Researcher: The target is the DUF4760 domain-containing protein from Sphingorhabdus lutea: MAFVTIYSNRKMAKRRGTLDLIMHIESDGDLIAARKEFIKLKKGEFNSAKWGKEDEKDSEEANNIRTTLNVNELVAVSIKEGVIDEMVFRRWFNGAYIDDYQTMTGYLNEVRNYKNNPKIFCEFEALAKKWQDDKDWDGKPNWMTRKWKAICNIFAA

The starting binder is a nanobody, numbered sequentially along its chain: QVQLVESGGGLVQPGGSLRLSCAASGFNILFYETYWVRQAPGKGPEWLSHMAAISGSTKYTDSVKGRFTISRDNAKNTLYLQMNSLKPDDTAVYYCVAKRFPYSDKPYWGQGTQVTVSS

A model of the two together, with the target as the first chain:
């Protein structure tokens, strides 16, 4: 009885934390604007390495990339720490998360190089690689999270 | 406007305890990287403790590990530093610092609160 109650409370806390983070991201005007410009930047002929160079660090483009990737890093850290539900978040964002990584590898390499810090955005990279390399991904959450996936998807609209 | 206001400093005897508070306004502390930093006279700033956004995962510098505890009350939008087993070397101005993201160049600083540990 106590174990089942504790387990249920932890699952509910994860789902609440996941909803809170999604709502924060989806209602923050600065994050929305940065994501919008980030998507526009990717549509043309695009070399992300350009925006990772030191002489571009204060450009509007680099700022929008950095803001977007910081949101992705925050999500990755939160999943690693067990406070948000990876399966719920992945259902919403799997494709976008992987695409962000694939398009930004040049940016990551350049920023890490001039800052001499290989750990910049490393949690985002690790999670994106994990999802990219998961050949068994079928899109189905475990039975305990299916109800909550439906509820969370209401807020994504 | 983003604002951080520290309180709870004062004079305490060696071996004593203090609890510092940092009231945040203009942002939700849950979504920010938060830190305690101290600066003793004639020394550079020392970054003592970190609490991660969302998860609340904590890290401490070796000089305070085991004696100081960072915590957060999301309902009150307030960060805390519980300081136990205080030593004269802990005498400093203590600052609360918040960053929107781990890789942001623009930290927000409080005004600081003085902690003095002496007989």
């Amino acid at each position: 009885m106590a174990f089942v109650t504790i387990y249920s409370n932890r699952k509910m806390a994860k789902r609440r934390g996941t909803l809170d983070l999604i709502m924060h991201i989806e209602s923050d005007g600065d994050l929305i604007a940065a994501r919008k410009e980030f998507i526009k930047l990717k549509k043309g002929e695009f070399n992300s390495a350009k925006w990772g160079k030191e002489d571009e660090k204060d450009s509007e483009e680099a700022n929008n990339i950095r803001t977007t990737l910081n949101v992705n890093e925050l999500v990755a850290v939160s999943i690693k720490e067990g406070v948000i539900d990876e399966m719920v978040f992945r259902r919403w964002f799997n494709g976008a998360y992987i695409d962000d990584y694939q398009t930004m590898t040049g940016y990551l390499n350049e920023v890490r190089n001039y800052k001499n810090n290989p750990k910049i955005f490393c949690e985002f990279e690790a999670l994106a690689k994990k999802w990219q390399d998961d050949k068994d991904w079928d899109g189905k959450p475990n039975w305990m999270t299916r109800k909550w996936k439906a509820i969370c998807n209401i807020f994504a609209a | 406007q983003v604002q951080l206001v520290e309180s709870g400093g004062g004079l305490v005897q060696p071996g004593g305890s203090l609890r510092l508070s940092c009231a945040a306004s203009g942002f939700n502390i849950l979504f920010y990287e938060t830190y305690w930093v101290r600066q003793a006279p004639g020394k550079g700033p020392e970054w003592l403790s970190h609490m991660a956004a969302i998860s609340g995962s904590t890290k401490y510098t070796d000089s305070v590990k085991g004696r100081f505890t960072i915590s957060r009350d999301n309902a009150k939008n307030t960060l805390y530093l519980q300081m136990n087993s205080l030593k004269p070397d802990d005498t400093a101005v203590y600052y609360c610092v918040a960053k929107r993201f781990p890789y942001s160049d623009k930290p927000y600083w409080g005004q600081g609160t003085q902690v003095t540990v002496s007989s």

Modeller: Every structure and every effect on binding here is a computed prediction, not a measurement.

Researcher: Suppose the binder gets Ser104His, in CDR3. Is that an upgrade?

Modeller: No, a predicted downgrade. Ser104 has no steady contact with the target, and the histidine mutant cannot be placed with confidence, so the contacts leave the loss unexplained.

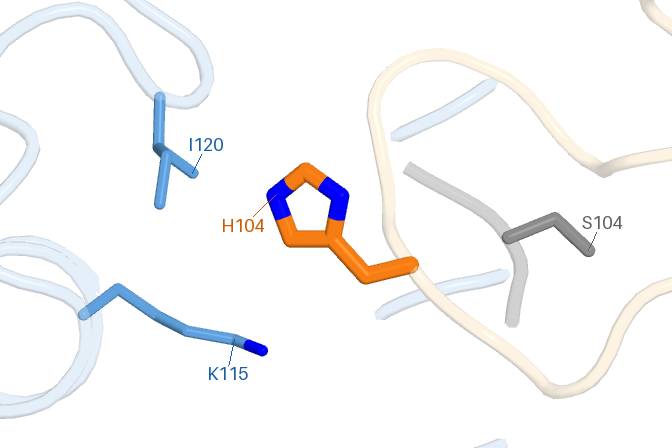
Ser104His near target Lys115 and Ile120, with the old side chain gray, the new one orange and target residues blue. Dashes in these pictures mark polar contacts in a single prediction; the text goes by what most predictions agree on, which may be fewer bonds.

Researcher: Does Pro102Ser, also in CDR3, bind more tightly or more loosely than the parent sequence?

Modeller: More loosely, by prediction. Pro102 only grazes target Asn70, and the mutant has no reliable pose. Proline restricts the backbone, so serine may loosen the loop without offering a useful contact in return.

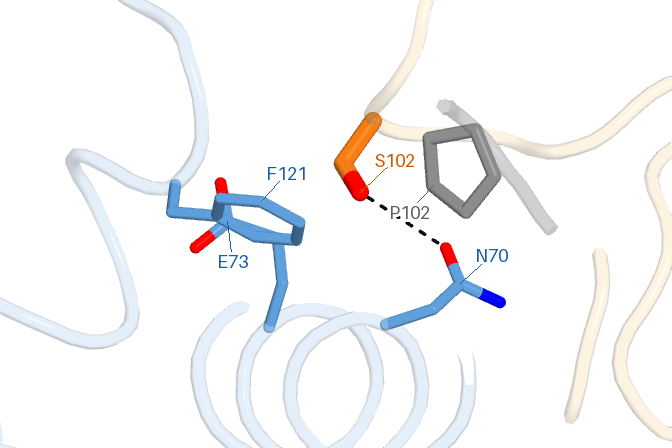
Pro102Ser with target Asn70, Glu73 and Phe121.

Researcher: Sort its neighbor Phe101Gly into a bin: stronger binder, weaker binder or no change.

Modeller: Stronger binder, as modelled. Phe101 lies against target Leu31, Thr67, Asn70 and Val71, whereas glycine just brushes Asn70 and Leu74. In CDR1, binder Leu30 gains target His24, and Phe31 trades Asp20 for Ile25 and Asp28. Binder Ser55 loses its packing on target Glu81, and Arg100 its salt bridge to Asp28. Despite its contacts, the ring may keep the loop from seating well. This mutant becomes the parent sequence.

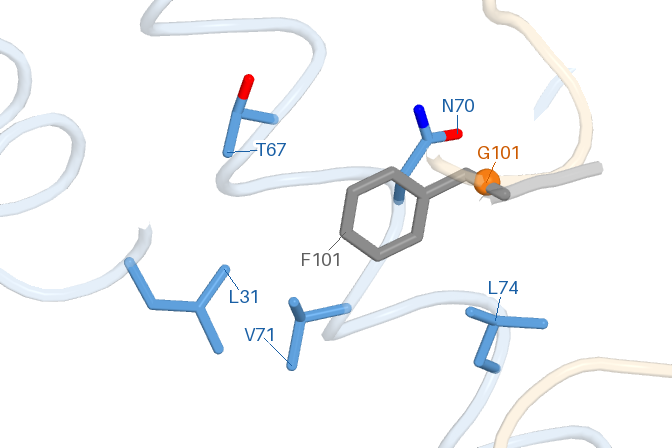
Phe101Gly with target Leu31, Thr67, Asn70, Val71 and Leu74.

Researcher: Would Ser57Asn, in CDR2, make the binder better?

Modeller: Probably not; predicted binding looks unchanged. Ser57 hydrogen-bonds to target Glu81, which asparagine hardly reaches, and binder Ser55 also loses a hydrogen bond to that glutamate. These bonds seem to contribute little, perhaps because water can replace them. Ser57 stays.

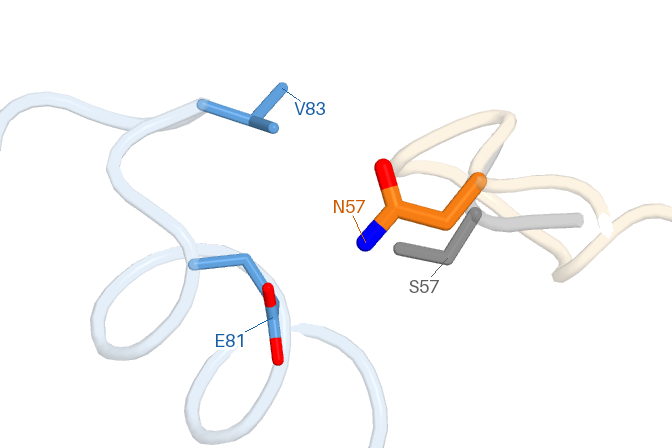
Ser57Asn with target Glu81 and Val83.

Researcher: Is Gly101Ala an upgrade?

Modeller: No, a computed downgrade. Alanine turns glycine's light touch on target Asn70 and Leu74 into real packing and makes a backbone hydrogen bond to Asn70. However, binder Arg100 and Tyr103 both lose their backbone bonds to Asn70. Even a methyl group appears to disturb how the loop sits around that residue.

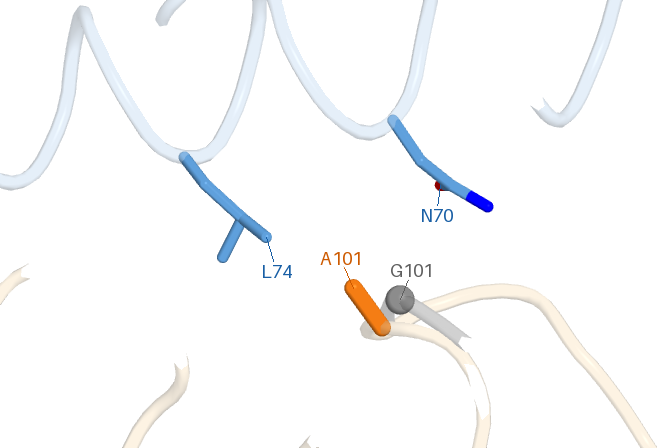
Gly101Ala with target Asn70 and Leu74.

Researcher: What about Arg100Tyr in CDR3, tighter or looser?

Modeller: It is expected to bind more loosely. Arg100 forms a salt bridge with target Asp30 and a backbone hydrogen bond to Asn70. Tyrosine instead rests on His24, Leu31, Asn70 and Val71. The binder shifts, and its Leu30 loses target His24 while Phe31 loses Ile25 and Asp28. Aromatic packing seems a poor substitute for a positive charge beside this acidic patch.

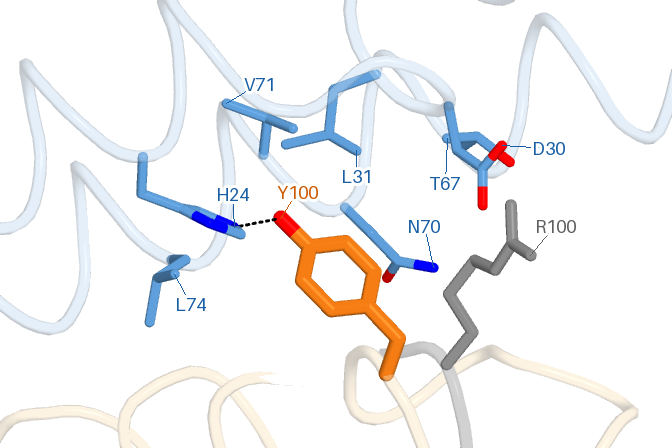
Arg100Tyr with target His24, Asp30, Leu31, Asn70 and Val71.

Researcher: Which bin does Ile54Trp, in CDR2, fall into?

Modeller: Weaker binder, by a wide predicted margin. Ile54 sits on target Leu21 and Leu74, while tryptophan reaches toward Gly17, Asp20 and Leu21. Binder Ala53 comes off target Leu74, and Ser55 loses both its packing and its backbone hydrogen bond at Ser78. Arg100 gains target Leu31, but the large ring probably pries CDR2 away from its helix.

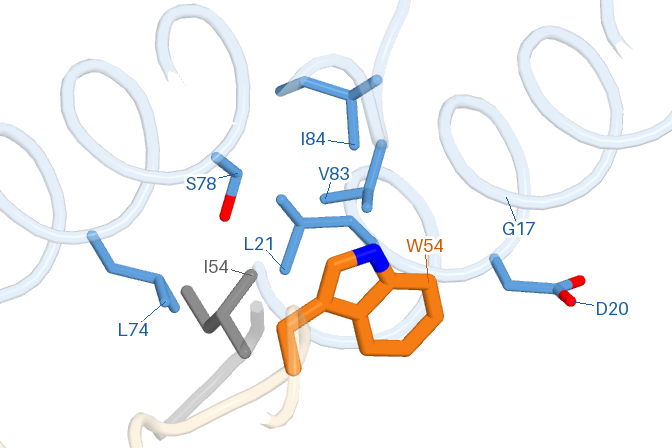
Ile54Trp with target Gly17, Asp20, Leu21, Leu74 and Ser78.

Researcher: Would Phe31Ala, in CDR1, improve the binder?

Modeller: Probably not; the prediction looks far worse. Binder Phe31 covers target His24, Ile25, Asp28 and Leu31, and with alanine no dependable pose emerges. The ring is likely an anchor, burying surface that a methyl group cannot span.

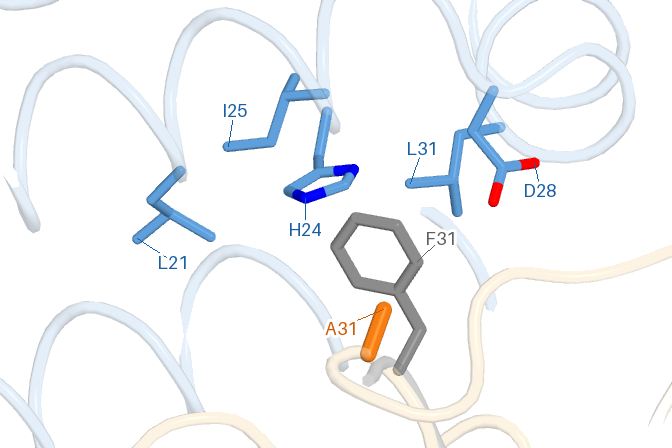
Phe31Ala with target Leu21, His24, Ile25, Asp28 and Leu31.

Researcher: Suppose Ser104Lys goes in. Is that an upgrade?

Modeller: No, the model makes it a downgrade. Serine now skims target Asn70, while lysine lies against target Arg66, bringing positive charges together. Binder Arg100 and Tyr103 lose their backbone bonds to Asn70, and Pro102 its packing there. Repulsion may contribute, but since histidine also fares worse, this position may simply suit a small residue.

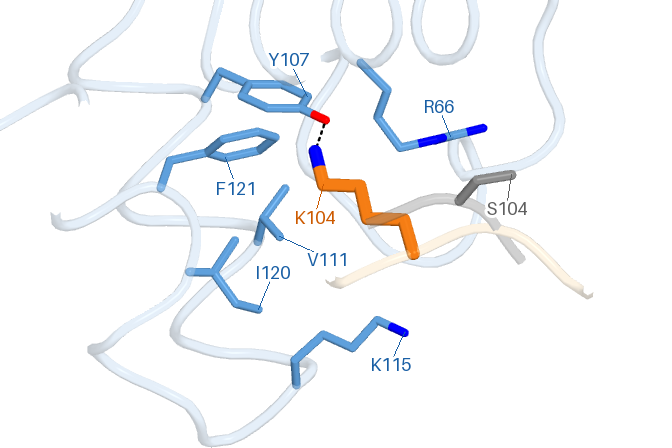
Ser104Lys with target Arg66, Tyr107, Val111 and Lys115.

Researcher: Does Gly101Gln bind more tightly or more loosely?

Modeller: Much more loosely, according to the prediction. Glycine sits lightly by target Asn70 and Leu74, and glutamine leaves the pose too uncertain to read. As with alanine, the loop may accommodate a side chain poorly here.

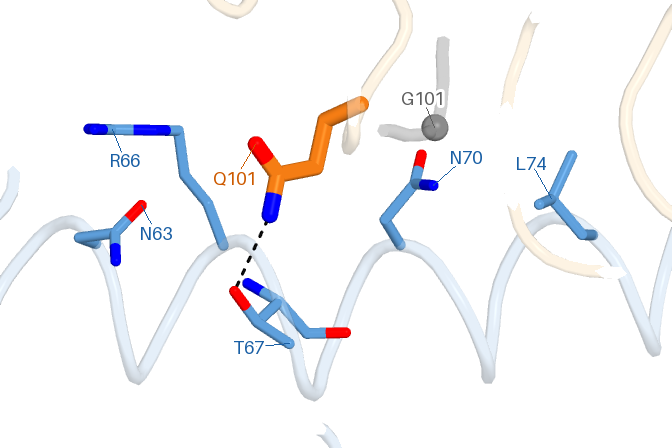
Gly101Gln with target Arg66, Thr67, Asn70 and Leu74.

Researcher: And Pro102Arg: stronger, weaker or no change?

Modeller: A stronger binder, computationally. Proline now packs against target Asn70 and Leu74. Arginine makes a salt bridge with Glu73 and a backbone hydrogen bond to Asn70, which proline's nitrogen could not donate. Binder Arg100 regains its bridge to target Asp28, Ser55 its packing on Glu81 and Phe31 its contact with Asp20, while the CDR1 contacts that came with Gly101 go.

Serine also frees the backbone yet fares worse, so reaching Glu73 is the likelier benefit, although that comparison has Phe101 next door. Arg102 joins Gly101 in the parent sequence.

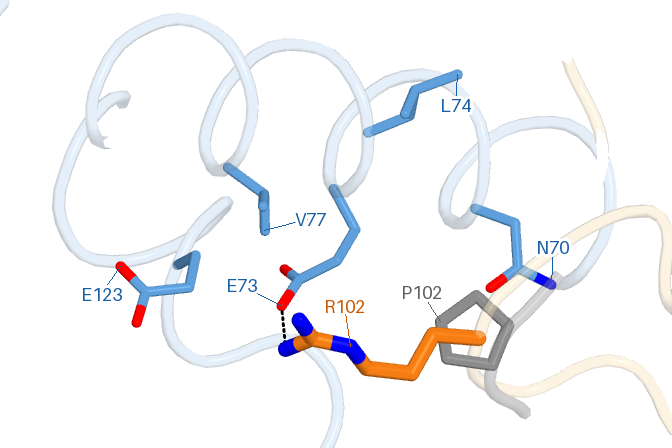
Pro102Arg with target Asn70, Glu73, Leu74 and Val77.

Researcher: Would Gly101Thr make this binder better?

Modeller: Probably not; it is predicted to be far worse. Threonine presses on target Asn70, which glycine only grazes, and the pose moves. Binder Leu30 and Phe31 pick up target His24, Ile25 and Leu31, but the contacts just regained with Asp20, Asp28 and Glu81 disappear. A branched side chain plausibly crowds a loop that relies on glycine's small size or backbone freedom.

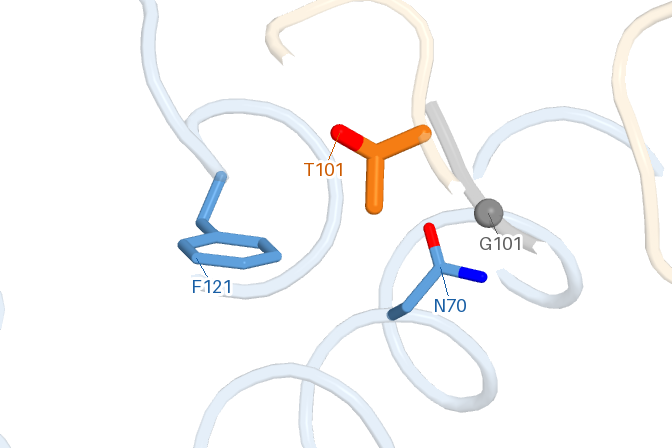
Gly101Thr with target Asn70 and Phe121.

Researcher: Is Asn28Pro, in the binder's CDR1, an upgrade?

Modeller: No, a large predicted downgrade. Asn28 makes no lasting target contact, and proline scarcely meets target His24. The changes lie elsewhere: binder Phe31 gains target Leu74 and Ile54 gains Glu81, while Ala53 loses Leu74, Ser55 loses Val83 and Ser57 loses its hydrogen bond to Glu81. Proline may reshape CDR1 and unsettle the neighboring CDR2.

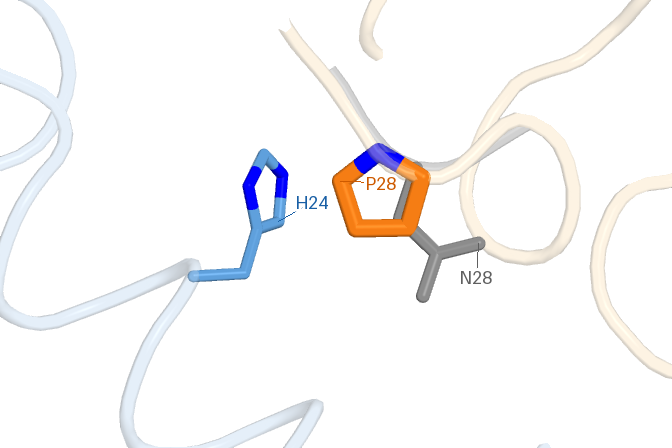
Asn28Pro with target His24, showing the old binder laid onto the new pose.

Researcher: Is Ile54Val tighter or looser than the parent sequence?

Modeller: Tighter, as modelled. Isoleucine contacts target Leu74 and Val83 at this point. Valine, one carbon smaller, keeps Leu74 and meets Ser78 and Ile84 in place of Val83. Together with the tryptophan result, this suggests a shallow site that suits a compact hydrophobic side chain. Val54 is carried into the parent sequence.

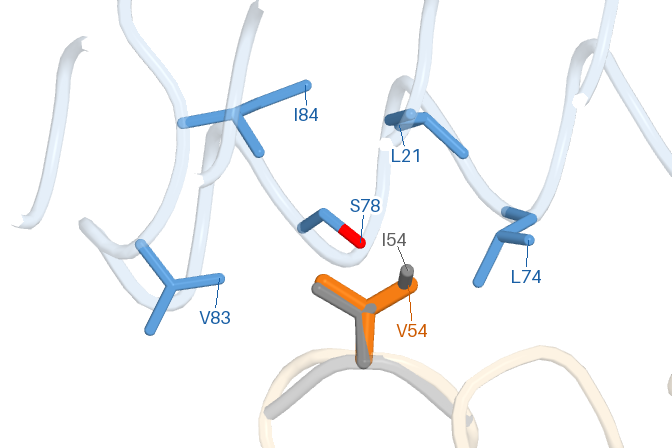
Ile54Val with target Leu74, Ser78, Val83 and Ile84.

Researcher: Which bin fits Asp105Tyr, in CDR3?

Modeller: No change in predicted binding. Asp105 forms a salt bridge with target Arg66 but sits near the like-charged Asp58. Tyrosine gives up both the attraction and the repulsion, lying against target Lys57 and Arg66 and hydrogen-bonding to Tyr114. The gains and losses appear to cancel, and Asp105 stays.

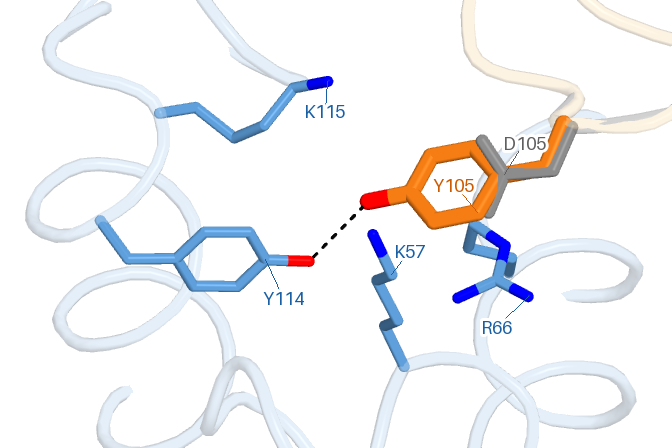
Asp105Tyr with target Lys57, Arg66 and Tyr114.

Researcher: Which design comes out best overall?

Modeller: The one combining Phe101Gly, Pro102Arg and Ile54Val. It is predicted to bind far better than the starting nanobody, with moderate confidence in the interface.

Its sequence is: QVQLVESGGGLVQPGGSLRLSCAASGFNILFYETYWVRQAPGKGPEWLSHMAAVSGSTKYTDSVKGRFTISRDNAKNTLYLQMNSLKPDDTAVYYCVAKRGRYSDKPYWGQGTQVTVSS

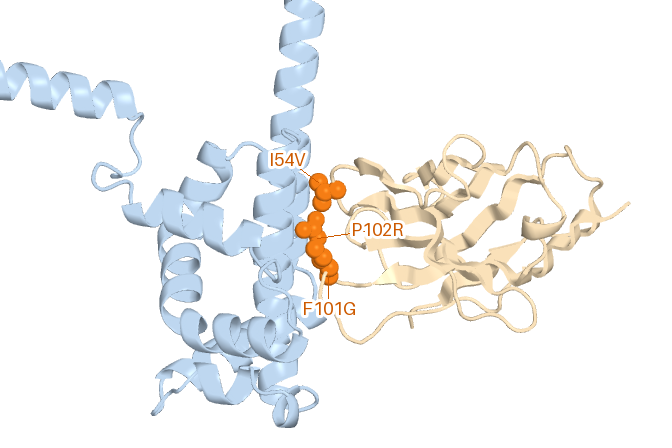
The final complex, with the target pale blue, the binder pale orange and the side chains that differ from the start as orange spheres.

Researcher: What does this target want from a binder?

Modeller: The predictions favor an aromatic ring at binder position 31, over target Asp20, Leu21 and His24, and a compact hydrophobe at 54, against target Leu74, Ser78 and Ile84. In CDR3 they favor arginine at 100, facing target Asp28 and Asp30, and at 102, facing Glu73. Glycine between them beats every side chain tried, apparently by letting the loop's backbone bond to target Asn70.

Binder Tyr103 also looks central, though no mutant tests it. It packs against target Glu73, Ile120 and Phe121 and hydrogen-bonds to the backbone of Lys119 and Phe121. Positions 57 and 105 each tolerate the alternative tried.

On the binder, the predictions argue against bulk at 54, histidine or lysine at 104, serine at 102, proline at 28, and removing the ring at 31 or the charge at 100. Above all, they disfavor extra packing that costs the neighboring residues their backbone bonds and salt bridges.